Side-chain swaps in an antibody against a Slackia protein

The target is the putative Se/S carrier protein-like domain-containing protein of Slackia heliotrinireducens.

Target sequence: MKLFKRSEGTKETLFVTFDTTTDALSFKAHAQSLGLEGKLGMIPRSLSADCGMAWEEPDRNEERLVEAIRSEGEGCHGPHRI

Starting antibody Fv, numbered sequentially along each chain: VH: QVQLQESGPGLVAPSQSLSITCTVSGFSLTSRRVNWVRQPPGKGLEWLGMIDKGGSTTYNSALKSRLSISKDNSKSQVFLKMNSLHTDDTARYYCARIVAGAFLYWGQGTTLTVSS VL: DIVLTQSPASLSASVGETVTITCRASGNLNGSVAWYQQKQGKSPQLLVYSASYLADGVPSRFSGSGSGTQYSLKINSLQPEDFGSYYCQHYKNLRTTFGGGTKLEIK

Here is the predicted structure of the unmutated complex.
Amino acid sequence: MKLFKRSEGTKETLFVTFDTTTDALSFKAHAQSLGLEGKLGMIPRSLSADCGMAWEEPDRNEERLVEAIRSEGEGCHGPHRI
Amino acid sequence: QVQLQESGPGLVAPSQSLSITCTVSGFSLTSRRVNWVRQPPGKGLEWLGMIDKGGSTTYNSALKSRLSISKDNSKSQVFLKMNSLHTDDTARYYCARIVAGAFLYWGQGTTLTVSS
Amino acid sequence: DIVLTQSPASLSASVGETVTITCRASGNLNGSVAWYQQKQGKSPQLLVYSASYLADGVPSRFSGSGSGTQYSLKINSLQPEDFGSYYCQHYKNLRTTFGGGTKLEIK
């Protein structure tokens, strides 16, 4: 039996949370078009948001993530460190 | 470059209606939300409402019965309408745009005075 | 609806001092807090978003912090141009709430 490791140390990972599912999907498309490495997944338990999804990005991409949020960040909250 | 500019009547009598226009450039109203915020003289900021890219609206619950926000995407214009004006509605009215949960872009504001 | 209580309502301080303005919320904000500076006769200018991120061009003497229901804006080594009003703000579910403001006067 294999256990999936919950990864992403709080200081090495950034999260973006969203007001609506539409906001999350719009951000995903934008972030992918900019070549960000992250992905949209289930919201971490330590974050509370109305949308059950969050974007997870490596900390090394902070400046590019901030730029993506600035250009497409309606209904976005973050970046968050856990 | 993102710009927002408000224009309105300046002076309106009590019990009449307000109509203020926000003209935007540097982005499309089909892809971005626009918010309205007002500030009475010497007082704080008060959020009025928002229009979504699809045309849906959300309003400040205390003012909802008197507010209507609409837009014309082809003219790059957003409209704030408010009925049954009181002297307490005297304020500077701003349109503004949210990024990352914060208002990064603001218009210069237009002053409305409600007086007989 | 979330209520933001900002304190102090007014504050006088000397150039070179460090000041802290607080924003207390009626519910958990999850770090979704912004801070604005407004000089008389001007539009508000964004200082901090997401509790602790500085907006472009904001001097590093400004910093934001906090979590849950309590957030702060700190201004180190106060400068004459920091005179004005300061507002906290929360955004959630397509709705916005502002704090009541803090007027900062320089002695």
């Amino acid at each position: 039996m294999k256990l999936f490791k919950r990864s992403e140390g709080t200081k090495e990972t950034l999260f973006v949370t969203f007001d609506t599912t539409t906001d999350a999907l719009s951000f995903k498309a934008h972030a992918q078009s900019l070549g960000l490495e992250g992905k949209l997944g289930m919201i971490p338990r330590s974050l509370s948001a109305d949308c059950g999804m969050a974007w997870e990005e490596p900390d090394r991409n902070e400046e590019r993530l901030v730029e993506a949020i600035r250009s497409e960040g309606e209904g976005c909250h973050g970046p968050h460190r856990i | 470059q993102v710009q927002l500019q408000e224009s309105g009547p300046g002076l309106v009598a009590p019990s009449q209606s307000l109509s203020i226009t926000c003209t935007v450039s540097g982005f499309s109203l089909t892809s971005r939300r626009v918010n309205w915020v007002r500030q009475p003289p010497g007082k704080g900021l008060e959020w009025l409402g928002m229009i979504d890219k699809g045309g849906s609206t959300t309003y400040n619950s205390a003012l909802k019965s008197r507010l209507s926000i609409s837009k014309d995407n082809s003219k790059s214009q957003v409209f704030l309408k408010m009925n049954s004006l009181h002297t307490d509605d005297t304020a500077r009215y701003y349109c503004a745009r949210i990024v990352a949960g914060a208002f990064l872009y603001w218009g210069q504001g237009t002053t409305l005075t409600v007086s007989s | 609806d979330i209520v933001l209580t900002q304190s102090p309502a007014s504050l006088s301080a000397s150039v070179g001092e460090t000041v802290t303005i607080t924003c207390r919320a009626s519910g958990n904000l999850n770090g979704s807090v912004a801070w604005y500076q407004q000089k008389q006769g001007k539009s508000p200018q964004l200082l901090v978003y997401s509790a602790s991120y500085l907006a472009d061009g904001v001097p590093s003497r400004f910093s934001g912090s906090g979590s849950g229901t309590q957030y702060s804006l700190k201004i180190n080594s106060l400068q004459p141009e920091d005179f004005g009003s300061y507002y906290c703000q929360h955004y959630k579910n397509l709705r916005t709430t502002f704090g009541g403001g803090t007027k900062l006067e320089i002695k």

Every structure and binding effect described here is a computer prediction, not a measurement.

Problem: Heavy-chain Arg33, in CDR-H1, forms salt bridges with target Asp23 and Glu74. What does R33Q do?

Solution: Predicted affinity falls sharply, and the variant cannot be placed reliably on the target. Neutral glutamine probably cannot replace a positive charge among these acidic residues.

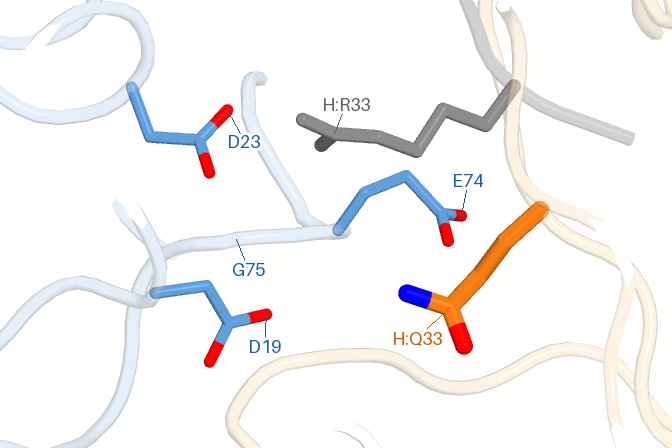
Heavy-chain R33Q near target Asp19, Asp23 and Glu74, with the old side chain gray, the new one orange and the target blue. Here and below, any dashes link polar atoms that lie close in one sampled model; a bond that most other predictions lack is treated as absent in the text.

Problem: Light-chain Leu94, in CDR-L3, grazes target Asp19. How does L94I fare?

Solution: It ranks about level, so the starting design remains the incumbent. Isoleucine sits closer against Asp19, which also gains a salt bridge from heavy-chain Arg33, but neither brings a clear benefit.

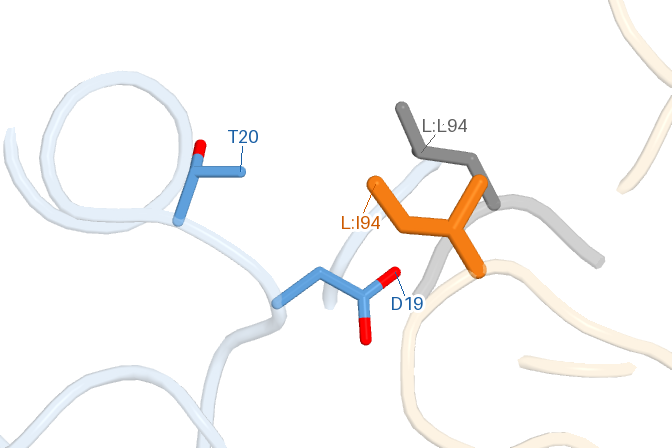
Light-chain L94I near target Asp19 and Thr20.

Problem: Light-chain Ser32, in CDR-L1, hydrogen-bonds to target His77. What follows from S32Y?

Solution: Predicted affinity rises, and this variant becomes the incumbent. Tyrosine lies against target His77 and His80 and hydrogen-bonds to Thr17 and the Ser48 backbone. Light-chain Lys92 also engages target Ser48, and heavy-chain Arg33 reaches target Asp19. The ring likely fills space that serine leaves empty while carrying a hydroxyl to more distant partners.

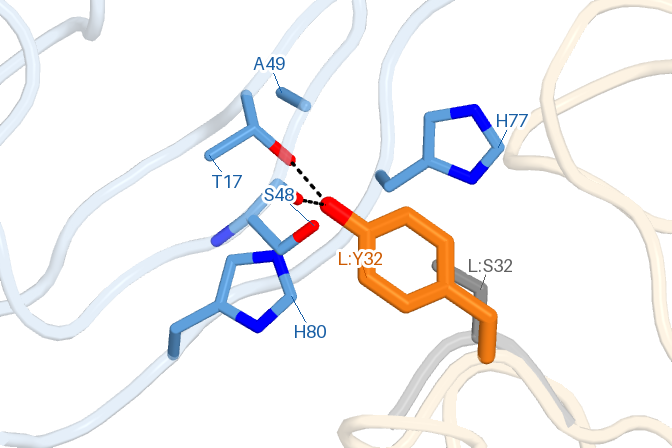
Light-chain S32Y among target Thr17, Ser48, His77 and His80.

Problem: Heavy-chain Ile98, in CDR-H3, brushes target Glu74, while light-chain Leu94 now rests against target Asp19. What about heavy-chain I98T + light-chain L94M?

Solution: The pair ranks better and is carried forward. Both new residues touch those same partners only lightly. Heavy-chain Ala100 gains a backbone hydrogen bond to target His77, while heavy-chain salt bridges to target Asp23 and Glu74 are lost. The contacts do not explain the gain, and neither swap can be credited alone.

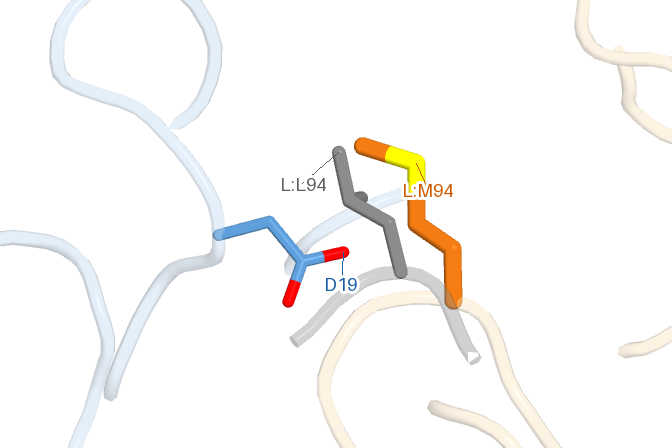
Light-chain L94M beside target Asp19.

Problem: Light-chain Tyr91, in CDR-L3, leans on target His77. How does Y91I compare?

Solution: It is expected to be a stronger binder and takes over as incumbent. Isoleucine keeps the His77 contact. Heavy-chain Arg33 regains target Asp23, heavy-chain Gly101 bonds backbone to backbone with target Cys76, and light-chain Asn30 bonds to the target Ser46 backbone, though some other contacts lapse. A smaller side chain may let neighbouring loops settle more favorably.

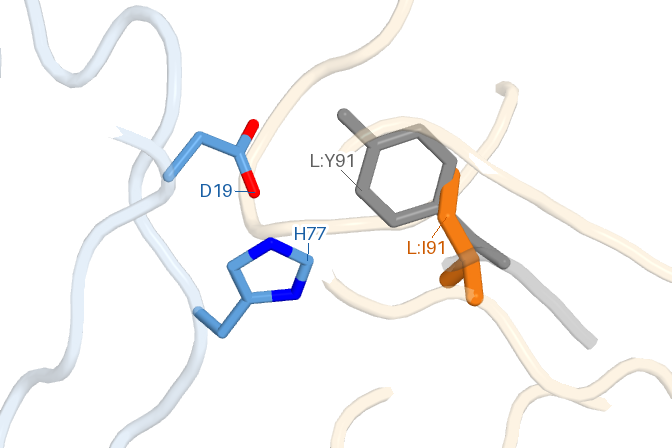
Light-chain Y91I near target Asp19 and His77.

Problem: Heavy-chain Arg32, in CDR-H1, lies against target Glu74, and light-chain framework Tyr49 skims target Val66, Gly78 and Pro79. What happens with heavy-chain R32H + light-chain Y49N?

Solution: Predicted affinity falls, and the incumbent stays. Histidine only grazes Glu74, and asparagine makes no lasting target contact. New hydrogen bonds appear elsewhere but apparently do not compensate. Lost charge, lost ring surface or both could be responsible.

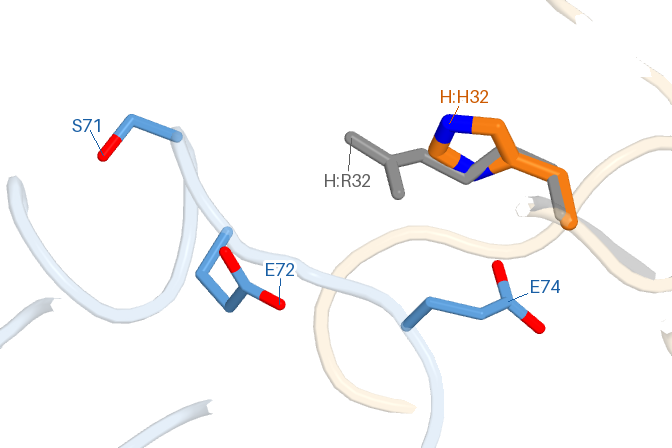
Heavy-chain R32H near target Ser71, Glu72 and Glu74.

Problem: Heavy-chain Ser31, in CDR-H1, makes glancing contact with target Glu74. What is the effect of S31D?

Solution: Predicted affinity is essentially unchanged, and the swap is not kept. Aspartate stays just as peripheral, probably too far out for its charge to matter much.

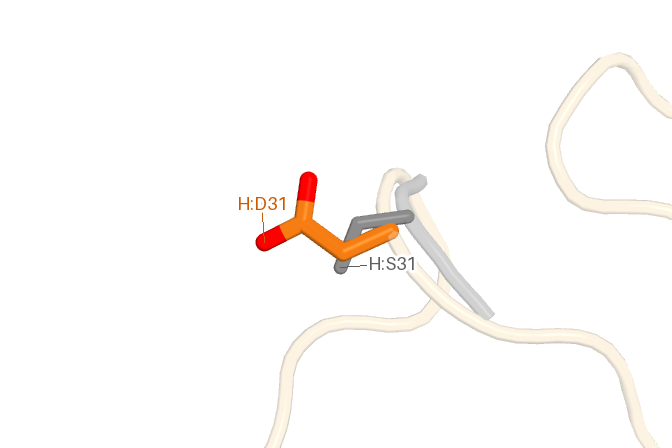
Heavy-chain S31D, with no target residue close enough to draw.

Problem: Light-chain Asn93, in CDR-L3, rests on target Asp50 and hydrogen-bonds to its backbone. Where does N93H rank?

Solution: It ranks worse than the incumbent. Histidine still touches and bonds to Asp50, but no longer through the backbone. Light-chain Asn30 loses target Ser46, and light-chain Lys92 loses target Ala49. The bulkier ring may disturb the fit along this target stretch.

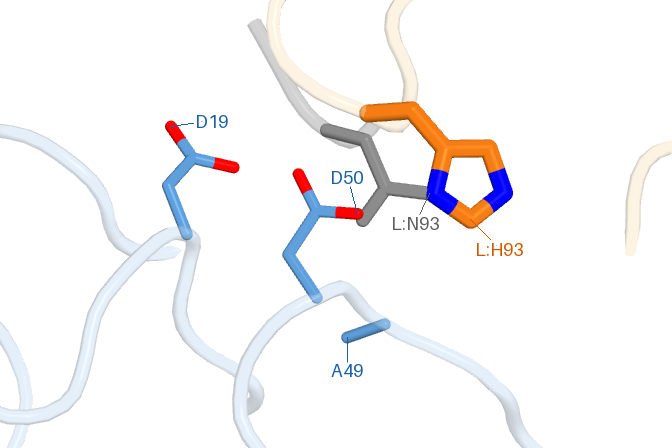
Light-chain N93H near target Asp19, Ala49 and Asp50.

Problem: Light-chain Tyr49 lightly touches target Val66, Gly78 and Pro79. What does Y49R do?

Solution: A weaker binder is expected, so tyrosine stays. Arginine hydrogen-bonds to the Gly78 backbone. Light-chain Ser50 shifts its bond from target Pro79 to Gly78, and light-chain Ile91 comes away from target His77. The tyrosine ring may suit this uncharged patch and support nearby binder residues.

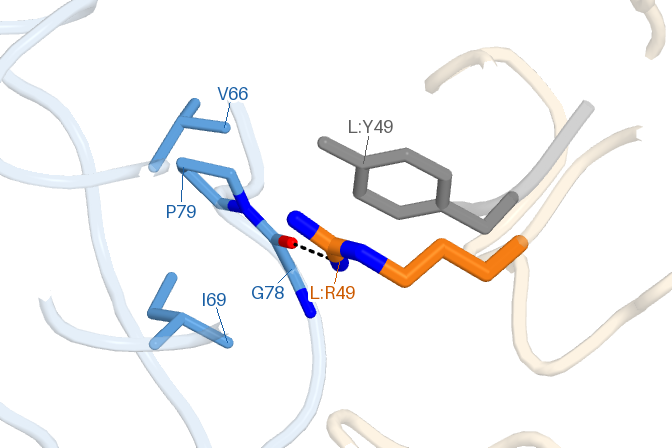
Light-chain Y49R near target Val66, Ile69, Gly78 and Pro79.

Problem: In the incumbent, light-chain Tyr32 lies against target His77 and His80 and hydrogen-bonds to Thr17 and the Leu47 backbone. How does Y32F fare?

Solution: Predicted affinity falls steeply, and the swap is dropped. Phenylalanine touches Thr17 and both histidines but makes neither hydrogen bond, and light-chain Lys92 loses its hold on target Ser48 and Ala49. Since only the hydroxyl is removed, its bonds probably anchor this region.

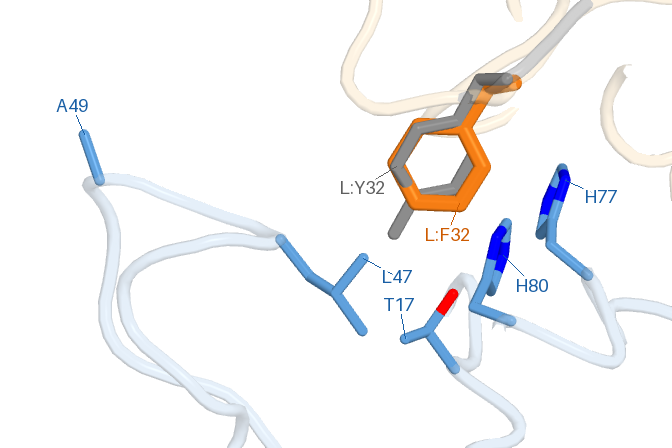
Light-chain Y32F among target Thr17, Leu47, His77 and His80.

Problem: In CDR-H3, heavy-chain Ala100 brushes target Ile69, Gly73 and Cys76 through Gly78, while heavy-chain Gly101 shares a backbone hydrogen bond with Cys76. What comes of A100L + G101Q?

Solution: The variant ranks far worse, with no trustworthy binding arrangement, and is set aside. Larger side chains may crowd a close approach between backbones, though the two effects cannot be separated.

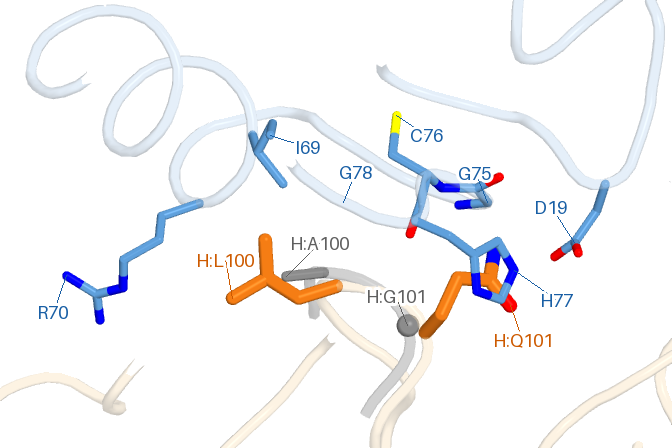
Heavy-chain A100L + G101Q, laid onto the earlier design's pose, near target Ile69, Arg70, Cys76 and His77.

Problem: Light-chain Tyr32 contacts target Thr17, Leu47, His77 and His80, and light-chain Asn93 bonds to the target Asp50 backbone. What about Y32L + N93S?

Solution: This is expected to be a much weaker binder than the incumbent. Leucine touches the histidines without hydrogen bonding, and serine bonds to Asp50 but no longer rests against it. Bonds to the target backbone at Ser46, Ser48 and Cys76 also vanish. Given Y32F, the missing hydroxyl could suffice, leaving serine's share unknown.

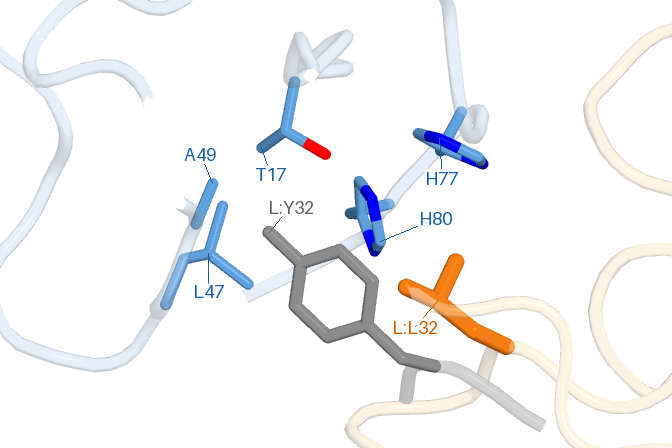
Light-chain Y32L among target Thr17, Leu47, His77 and His80.

Problem: Heavy-chain Arg32 rests on target Glu74, and heavy-chain Ala100 sits near target Ile69 and the loop around Cys76. How does R32H + A100L compare?

Solution: Predicted affinity falls a long way, and neither swap is kept. Histidine only skims Glu74, leucine presses against target Ile69 and Arg70, and light-chain Asp56 loses its close fit with Arg70. Both variants containing A100L do badly, suggesting limited room, but neither isolates it.

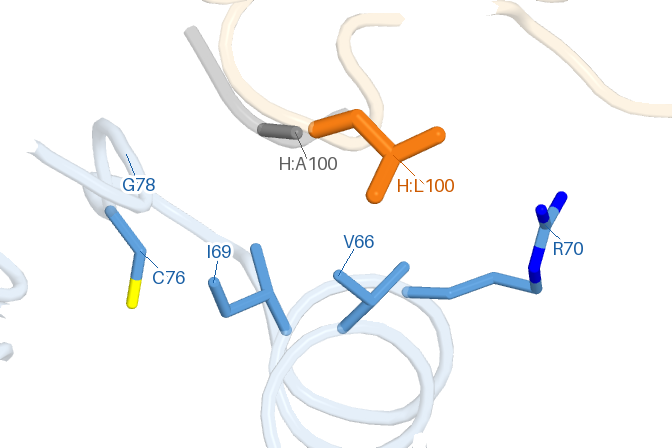
Heavy-chain A100L near target Ile69, Arg70, Cys76 and Gly78.

Problem: Heavy-chain Arg32 meets target Glu74, and light-chain Tyr49 borders target Val66, Gly78 and Pro79. What follows from heavy-chain R32H + light-chain Y49L?

Solution: The pair ranks far worse, leaving the incumbent in place. Histidine keeps the Glu74 contact, and leucine grazes target Arg70 and Gly78. These modest shifts do not explain so large a drop, and R32H is never tested alone.

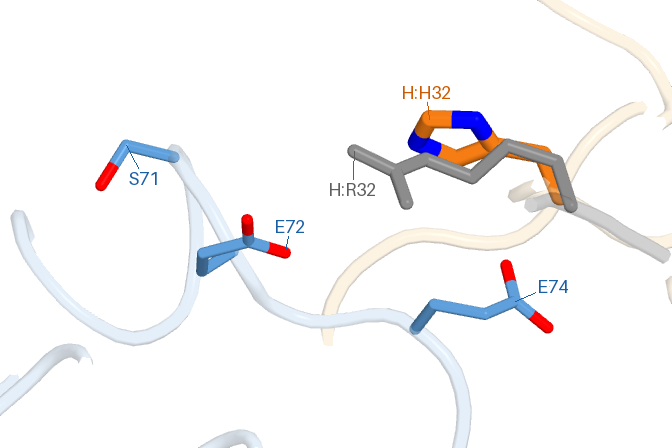
Heavy-chain R32H beside target Ser71, Glu72 and Glu74.

Problem: Light-chain Ser50, in CDR-L2, sits against target Gly78 and hydrogen-bonds to the Pro79 backbone. What does S50L do?

Solution: Predicted affinity falls drastically, no dependable complex emerges, and serine is retained. Leucine lacks the hydroxyl and is probably too large for this spot.

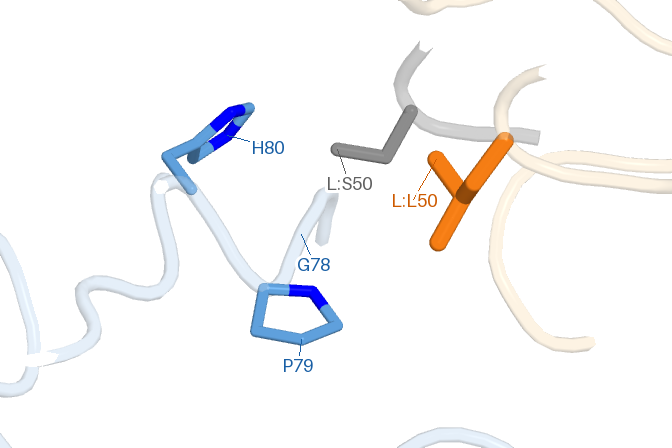
Light-chain S50L near target Gly78, Pro79 and His80.

Problem: In the incumbent, light-chain Met94 nestles against target Asp19 and Thr20. How does M94H fare?

Solution: A much weaker binder is expected, so methionine stays. Histidine only brushes both residues, heavy-chain Arg32 pulls away from target Glu74, and light-chain Asn30 loses its bond to target Ser46. A rigid polar ring seems to fit less well than leucine, isoleucine or methionine.

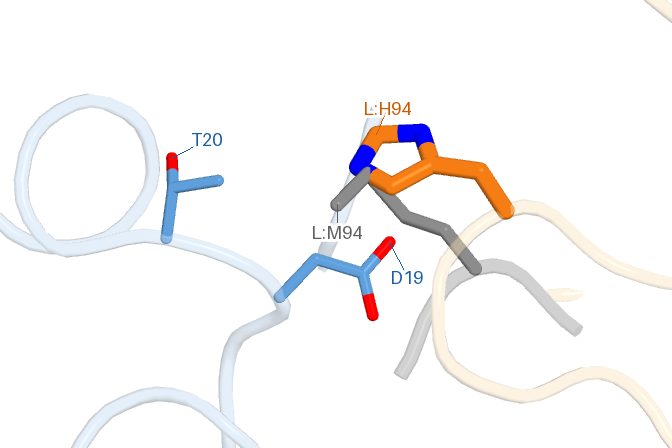
Light-chain M94H near target Asp19 and Thr20.

The best design combines heavy-chain I98T with light-chain S32Y + Y91I + L94M. It ranks far better than the start, and its interface is predicted with confidence.

Final sequence: VH: QVQLQESGPGLVAPSQSLSITCTVSGFSLTSRRVNWVRQPPGKGLEWLGMIDKGGSTTYNSALKSRLSISKDNSKSQVFLKMNSLHTDDTARYYCARTVAGAFLYWGQGTTLTVSS VL: DIVLTQSPASLSASVGETVTITCRASGNLNGYVAWYQQKQGKSPQLLVYSASYLADGVPSRFSGSGSGTQYSLKINSLQPEDFGSYYCQHIKNMRTTFGGGTKLEIK

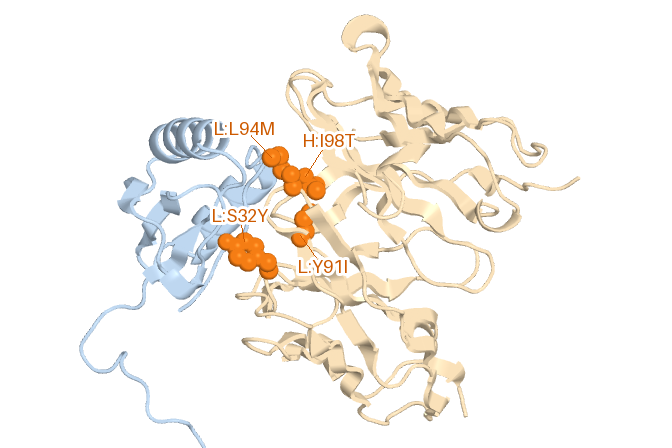
The final complex, with the target pale blue, the binder pale orange and the changed side chains as orange spheres.

On the heavy chain, the predictions favor arginine at position 33, where it pairs with target Asp19, Asp23 and Glu74. Small residues at 100 and 101 appear to suit the approach to target Cys76, and keeping Arg32 is prudent, although that evidence comes only from paired swaps.

On the light chain, they favor tyrosine at 32, with its ring against target His77 and His80 and its hydroxyl toward Thr17 and Leu47. They also favor tyrosine at 49, serine at 50, isoleucine at 91, asparagine at 93 and a nonpolar, nonaromatic side chain at 94. Tyr53 and Asp56, which engage target Glu62 and Arg70 respectively, remain untested.

The changes to avoid, by these predictions, are neutralizing heavy-chain Arg33, removing the light-chain Tyr32 hydroxyl, adding bulk against the target's Cys76 to Pro79 loop, and placing histidine at light-chain 93 or 94.